# Nanobody substitutions against a Candolleomyces DRBM domain-containing protein

The binder, a nanobody (VHH), covers a surface of the Candolleomyces DRBM domain-containing protein where a β-strand runs beside a helix, along with residues near the end of the target chain.

Target sequence: MSDSTRDYIQMVHNQVAGSQWEHLPNRGSNLHAVRLLVNGVEQGRATATRRNTAKKIIAYAYLRGLGWVPRDEEMES

Starting nanobody: EVQLVESGGGTVQPGGSLRLSCEVSGTTVSSNLLGWDRQAPGKQRELVATISRGGRTDYADSVKGRFAISRDKDKNTVYLEMNNLKPEDTAVYYCDVKHRHRDIIVTLSSWGQGTQVTVSS

Numbering is sequential along each chain and follows no antibody scheme. The target's strand here spans E42 to A48, and the adjacent helix presents I57, I58, Y60, A61 and R64. The starting binder lays CDR3 across both and reaches target E74 to S77. Nothing here is measured: the structures are computed, and each effect on binding is a model's judgment of the predicted interface. Each mutant is made from the running best and compared with it.

## S31T

With S31T in CDR1, the binder is predicted to bind more tightly, and this mutant becomes the running best. Neither serine nor threonine holds a steady contact with the target at this stage. In the binder's framework, Q44 loses a hydrogen bond to the backbone of target P25, and R45 is no longer close to the target's own R45. Relief of that charge repulsion may help, but its link to the added methyl group is unclear.

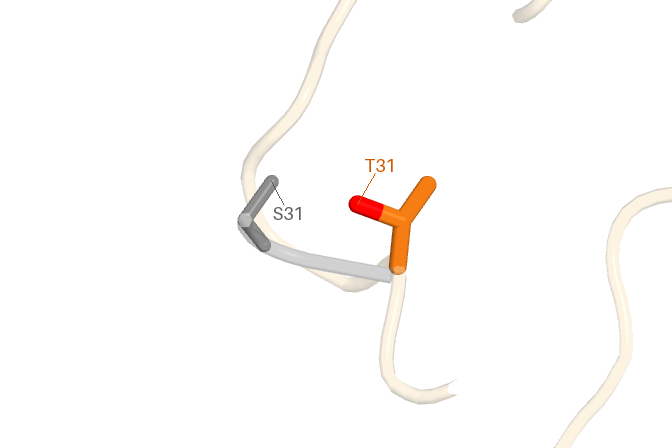
S31T, with the old binder laid onto the new pose, the old side chain gray and the new one orange; target residues, blue in other close-ups, are too distant to be drawn. The close-ups each come from a single predicted structure, whose polar contacts are dashed; a bond that most other predictions lack is treated as absent in the text.

## T107A

T107A in CDR3 is expected to reduce affinity sharply, so threonine stays. Binder T107 forms a backbone-to-backbone hydrogen bond with target R45, whereas the alanine mutant cannot be placed on the target with confidence. Alanine has the same backbone groups, so a plausible reason is that β-branched threonine favors the extended shape needed to pair with a strand.

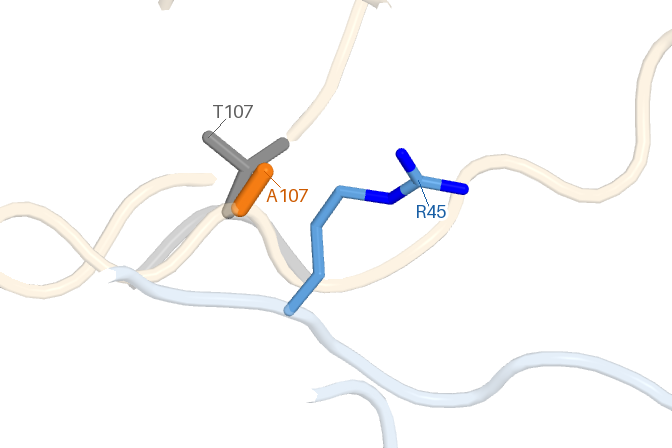
The T107A substitution beside target R45.

## L108V and S109A

The CDR3 mutant carrying L108V and S109A is predicted to bind far more weakly and is set aside. In the running best, L108 rests on target A61, while S109 hydrogen-bonds to target E42 and pairs backbones with target Q43. The mutant has no reliable pose. Valine shortens the hydrophobic reach and alanine removes a hydroxyl, and either loss could matter.

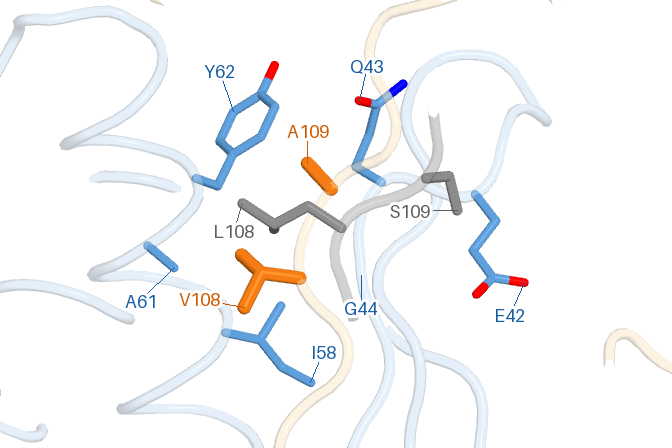
L108V and S109A with target E42, Q43, G44, I58, A61 and Y62.

## V106L and T107Q

Combining V106L and T107Q in CDR3 makes the nanobody much less likely to bind, by the model, and neither is kept. Binder V106 sits against target A46, I57 and I58, where strand meets helix, next to the backbone bond from T107 to target R45. The model finds no convincing arrangement for the mutant. Leucine may crowd that junction, and glutamine, like alanine, lacks threonine's β-branch, but their effects cannot be separated.

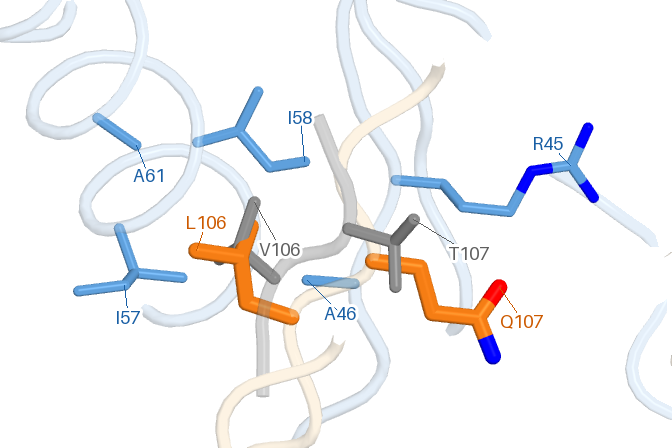
V106L and T107Q among target R45, A46, I57, I58 and A61.

## T28I and I105L

T28I in CDR1 with I105L in CDR3 is expected to enhance affinity greatly, and both enter the running best. Binder position 28 has no lasting target contact before or after, and position 105 only grazes target R45 and A46 with either side chain. The gains appear elsewhere: binder V29 now lies against target R64, and binder T31 hydrogen-bonds to target E76. This suggests that the loops settle differently, though neither substitution can take the credit alone.

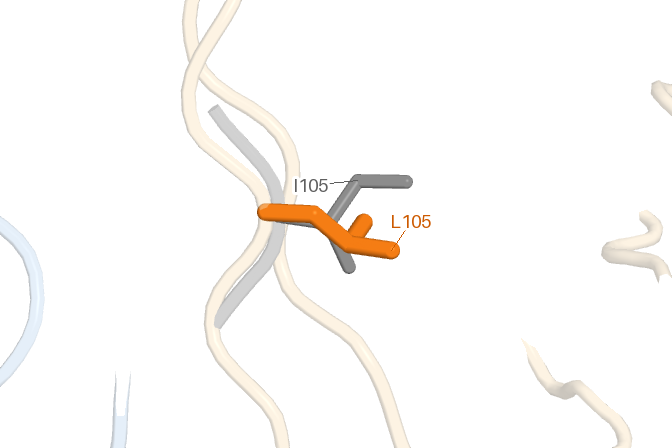
The I105L substitution, with no target residue near enough to be drawn.

## R100H and L108I

With R100H and L108I in CDR3, the mutant is predicted to bind much worse, leaving the running best unchanged. Beforehand, the backbone of binder R100 hydrogen-bonds to target S77 and L108 touches target A61. Afterward, the binder's placement is uncertain. Exchanging a long cationic side chain for a ring could disturb the loop, as could moving the branch point at 108.

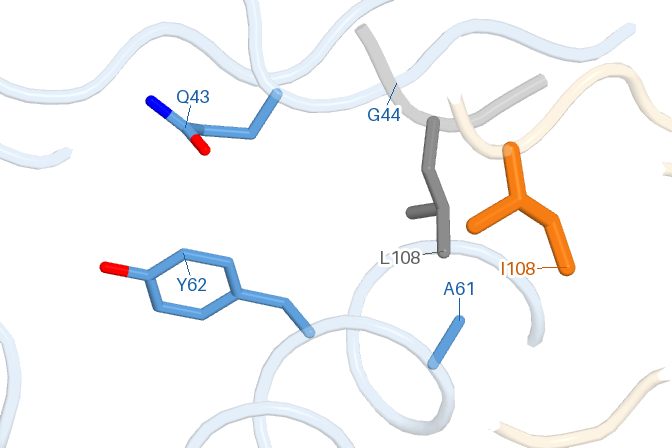
L108I near target Q43, G44, A61 and Y62.

## L105Y and L108I

Pairing L105Y with L108I in CDR3 is expected to reduce affinity, so both leucines remain. Binder I108 still meets target A61, and Y105 only brushes the strand, now at target T47 as well as R45 and A46. Binder H99 gains contact with target E76, while binder W111 loses its hydrogen bond to the backbone of target E42. Isoleucine at 108 is thus compatible with a modelled complex, but which substitution causes the decline is unresolved.

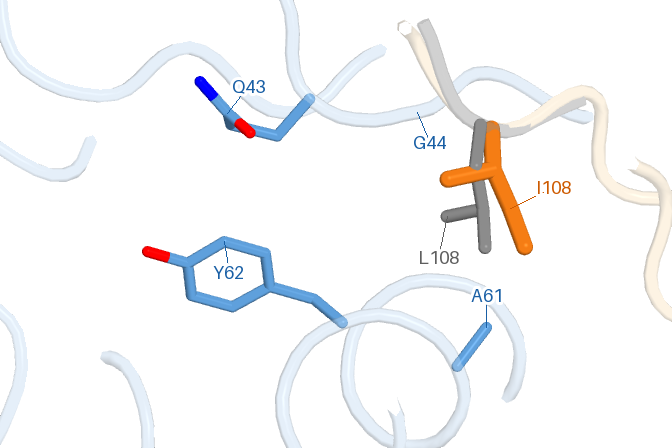
L108I in the mutant that also carries L105Y, with target Q43, G44, A61 and Y62.

## V29I and L105G

By the model, V29I in CDR1 plus L105G in CDR3 leaves the nanobody far less likely to bind, and the pair is dropped. In the running best, V29 leans on target R64 and L105 skims the strand; the mutant yields no trustworthy complex. Glycine may make CDR3 too flexible to hold its shape, although the extra bulk at 29 could also contribute.

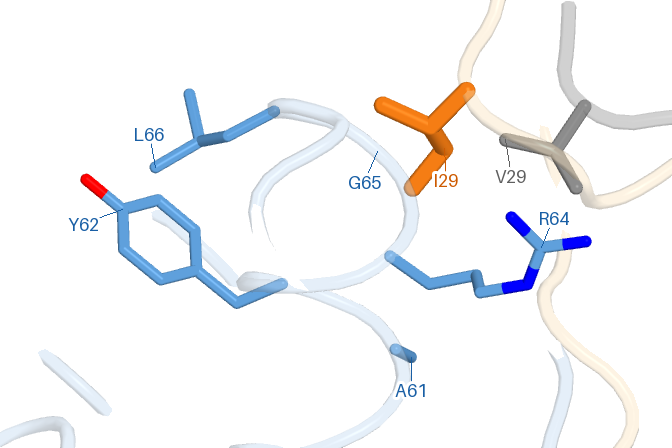
V29I, with the mutant laid onto the earlier design's pose, near target A61, Y62, R64, G65 and L66.

## L105V

L105V alone is predicted to bind more weakly, and leucine is retained. Both side chains make only glancing contact with target R45 and A46, but farther along the binder, W111 loses its packing and hydrogen bond with target E42. Position 105 therefore matters despite touching so little, perhaps by influencing how CDR3 lies along the strand.

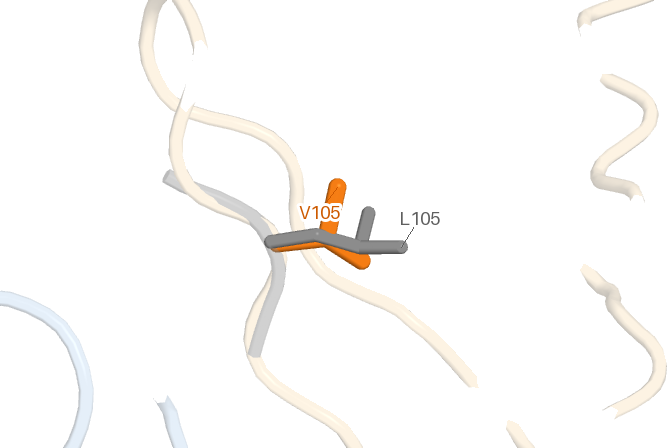
The L105V substitution, with no target residue within drawing range.

## T31K

The CDR1 substitution T31K is expected to reduce affinity substantially and is not carried forward. Binder T31 both touches and hydrogen-bonds to target E76. Lysine stays in contact but loses the bond, and it brings a positive charge close to target R71. Although a nearby glutamate might seem to invite lysine, this site appears to suit a short hydroxyl side chain better.

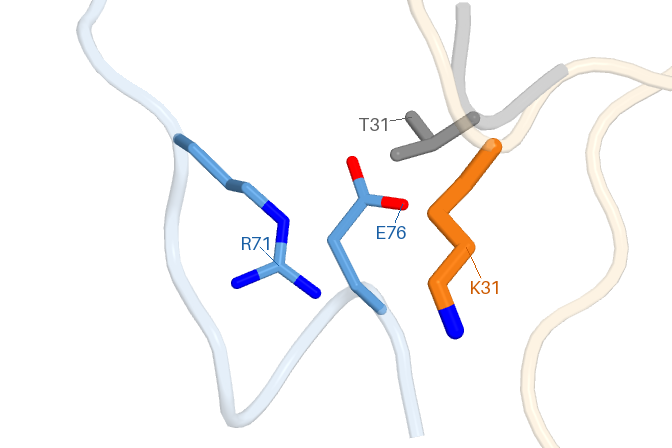
T31K with target R71 and E76.

## H101F and I104V

A mutant with H101F and I104V in CDR3 is predicted to bind far worse, so the running best stands. Binder F101 keeps histidine's contacts with target I57 and M75, but its nonpolar ring cannot make the hydrogen bond to the backbone of target E74. The shorter V104 still reaches target I57 but no longer A48. Binder T31 also loses its bond to target E76, and W111 its contacts with target E42. Both the polar and the packing losses may contribute.

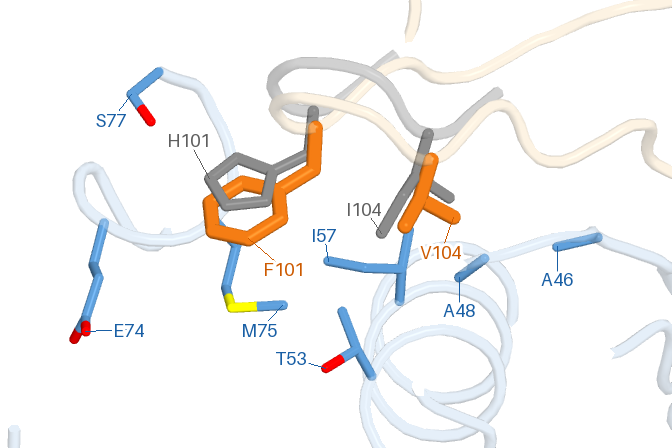
H101F and I104V with target residues including A48, I57, E74 and M75.

## L105T and T107S

Together, L105T and T107S in CDR3 make binding less likely, by the model, and neither is adopted. Binder position 105 still skims target R45 and A46, and S107 preserves the backbone bond to target R45. The contacts do not explain the result, though separate substitutions at each position have already proved costly.

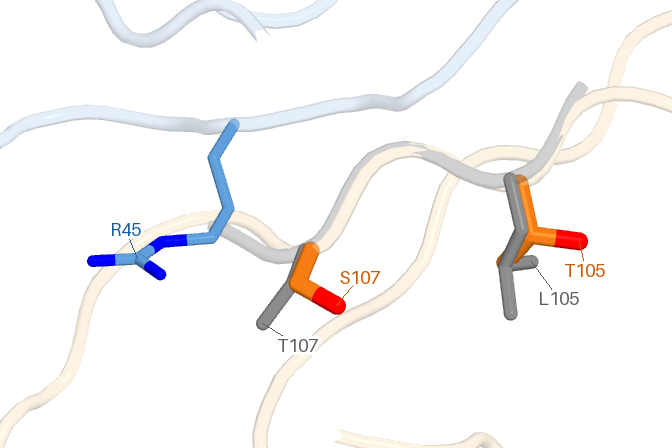
L105T and T107S beside target R45.

## N32F and H99F

With N32F in CDR1 and H99F in CDR3, the binder is predicted to bind better, and the mutant becomes the running best. Where N32 has no steady contact, F32 lies against target A61 and R64. F99 keeps histidine's contacts with target Y60 and A61 and adds I57 and E76, giving up a hydrogen bond to the backbone of target M75. Binder W111 also loses its bond to target E42, so that bond seems dispensable. Broader nonpolar coverage of the helix plausibly outweighs these losses, though each ring's share is unknown.

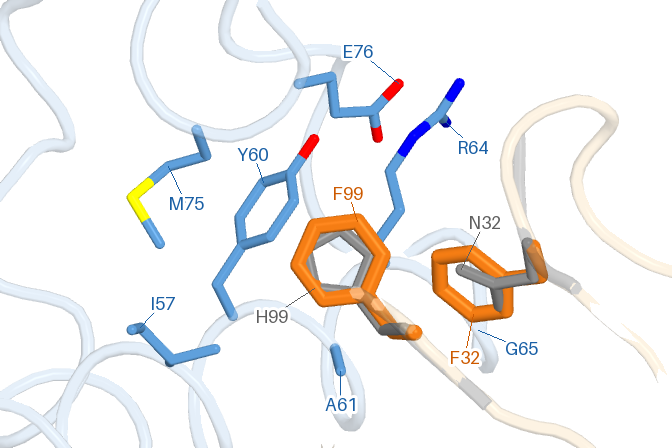
N32F and H99F with target residues including I57, Y60, A61, R64 and E76.

## T31K and I104D

T31K in CDR1 combined with I104D in CDR3 is expected to reduce affinity greatly, and both are discarded. Binder K31 still touches target E76, but a bond to that residue's backbone replaces threonine's hydrogen bond. D104 contacts target A48 and I57 as isoleucine does, which probably carries a cost for stripping water from a charge on a nonpolar patch. Because T31K alone is already very unfavorable, aspartate's contribution remains uncertain.

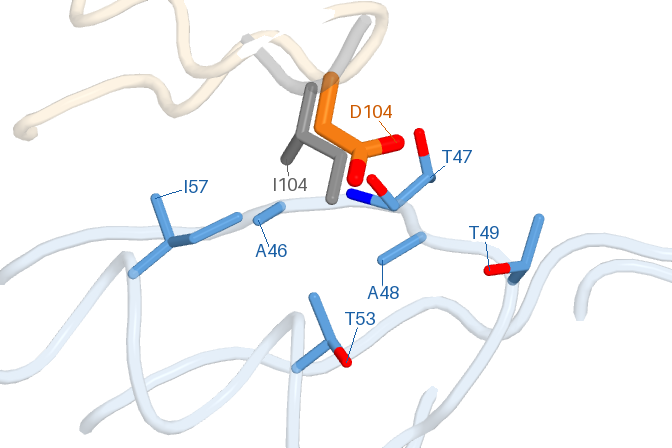
I104D among target A46, T47, A48, T49, T53 and I57.

## S109N

The CDR3 mutant S109N is predicted to bind about as well as the running best, which keeps its serine. Binder S109 hydrogen-bonds to the backbones of target E42 and Q43 and rests against Q43, whereas asparagine only brushes Q43. The contacts do not show why losing these bonds costs so little.

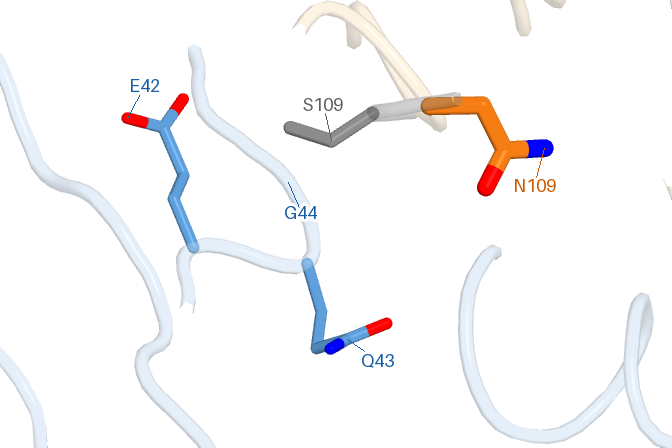
S109N beside target E42, Q43 and G44.

## F99L and L105G

With F99L and L105G in CDR3, the nanobody is predicted to bind much more weakly, and neither substitution is kept. Binder F99 spans target I57, Y60, A61 and E76, while the mutant cannot be positioned reliably. Leucine offers less surface than the ring, but both mutants containing G105 lack a dependable pose, so loop flexibility is also a plausible cause.

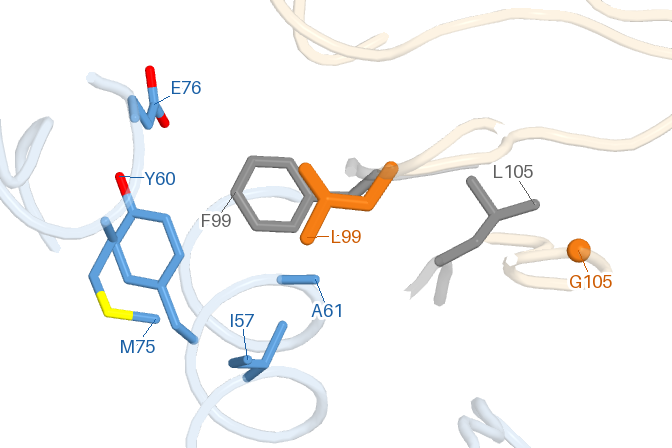
F99L and L105G, with the mutant laid onto the earlier design's pose, near target I57, Y60, A61, M75 and E76.

## The design with T28I, S31T, N32F, H99F and I105L

The best design overall is the N32F and H99F mutant, which inherits S31T, T28I and I105L. It is predicted to bind far more tightly than the starting nanobody, and its interface is modelled with confidence.

Final sequence: EVQLVESGGGTVQPGGSLRLSCEVSGTIVSTFLLGWDRQAPGKQRELVATISRGGRTDYADSVKGRFAISRDKDKNTVYLEMNNLKPEDTAVYYCDVKFRHRDILVTLSSWGQGTQVTVSS

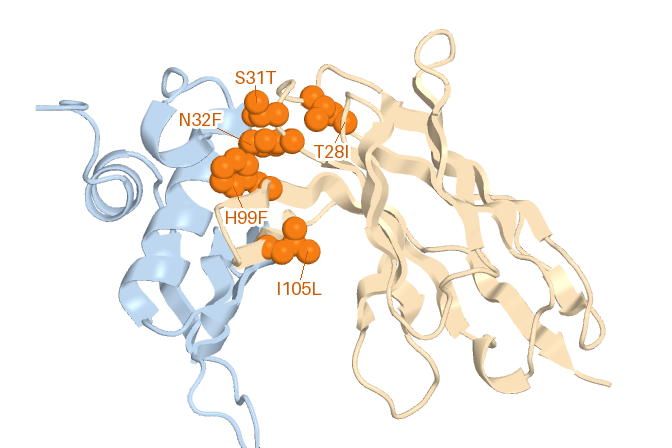
The whole final complex, with the target pale blue, the binder pale orange and the side chains that differ from the start as orange spheres.

## What this target wants from a binder

The predictions favor a CDR3 that pairs with the target's strand and sets hydrophobic side chains against the strand and helix. Binder I104, V106 and L108 cover target A46, A48, I57, I58 and A61, while T107 makes the backbone bond to target R45. Leucine is preferred at binder position 105, probably for loop shape, and position 109 accepts serine or asparagine.

Over the helix, the model favors the aromatic pair F32 and F99, with binder V29 against target R64. Near the target's C-terminus, it favors side chains able to hydrogen-bond: binder T31 to target E76, and H101 to the backbone around target M75.

The clearest things to avoid, each tested alone, are lysine at binder position 31, alanine at 107 and, less severely, valine at 105. The predictions also disfavor glycine at 105, a smaller or charged residue at 104, phenylalanine at 101 and reshaped side chains at 106 or 108, although that evidence comes only from paired substitutions.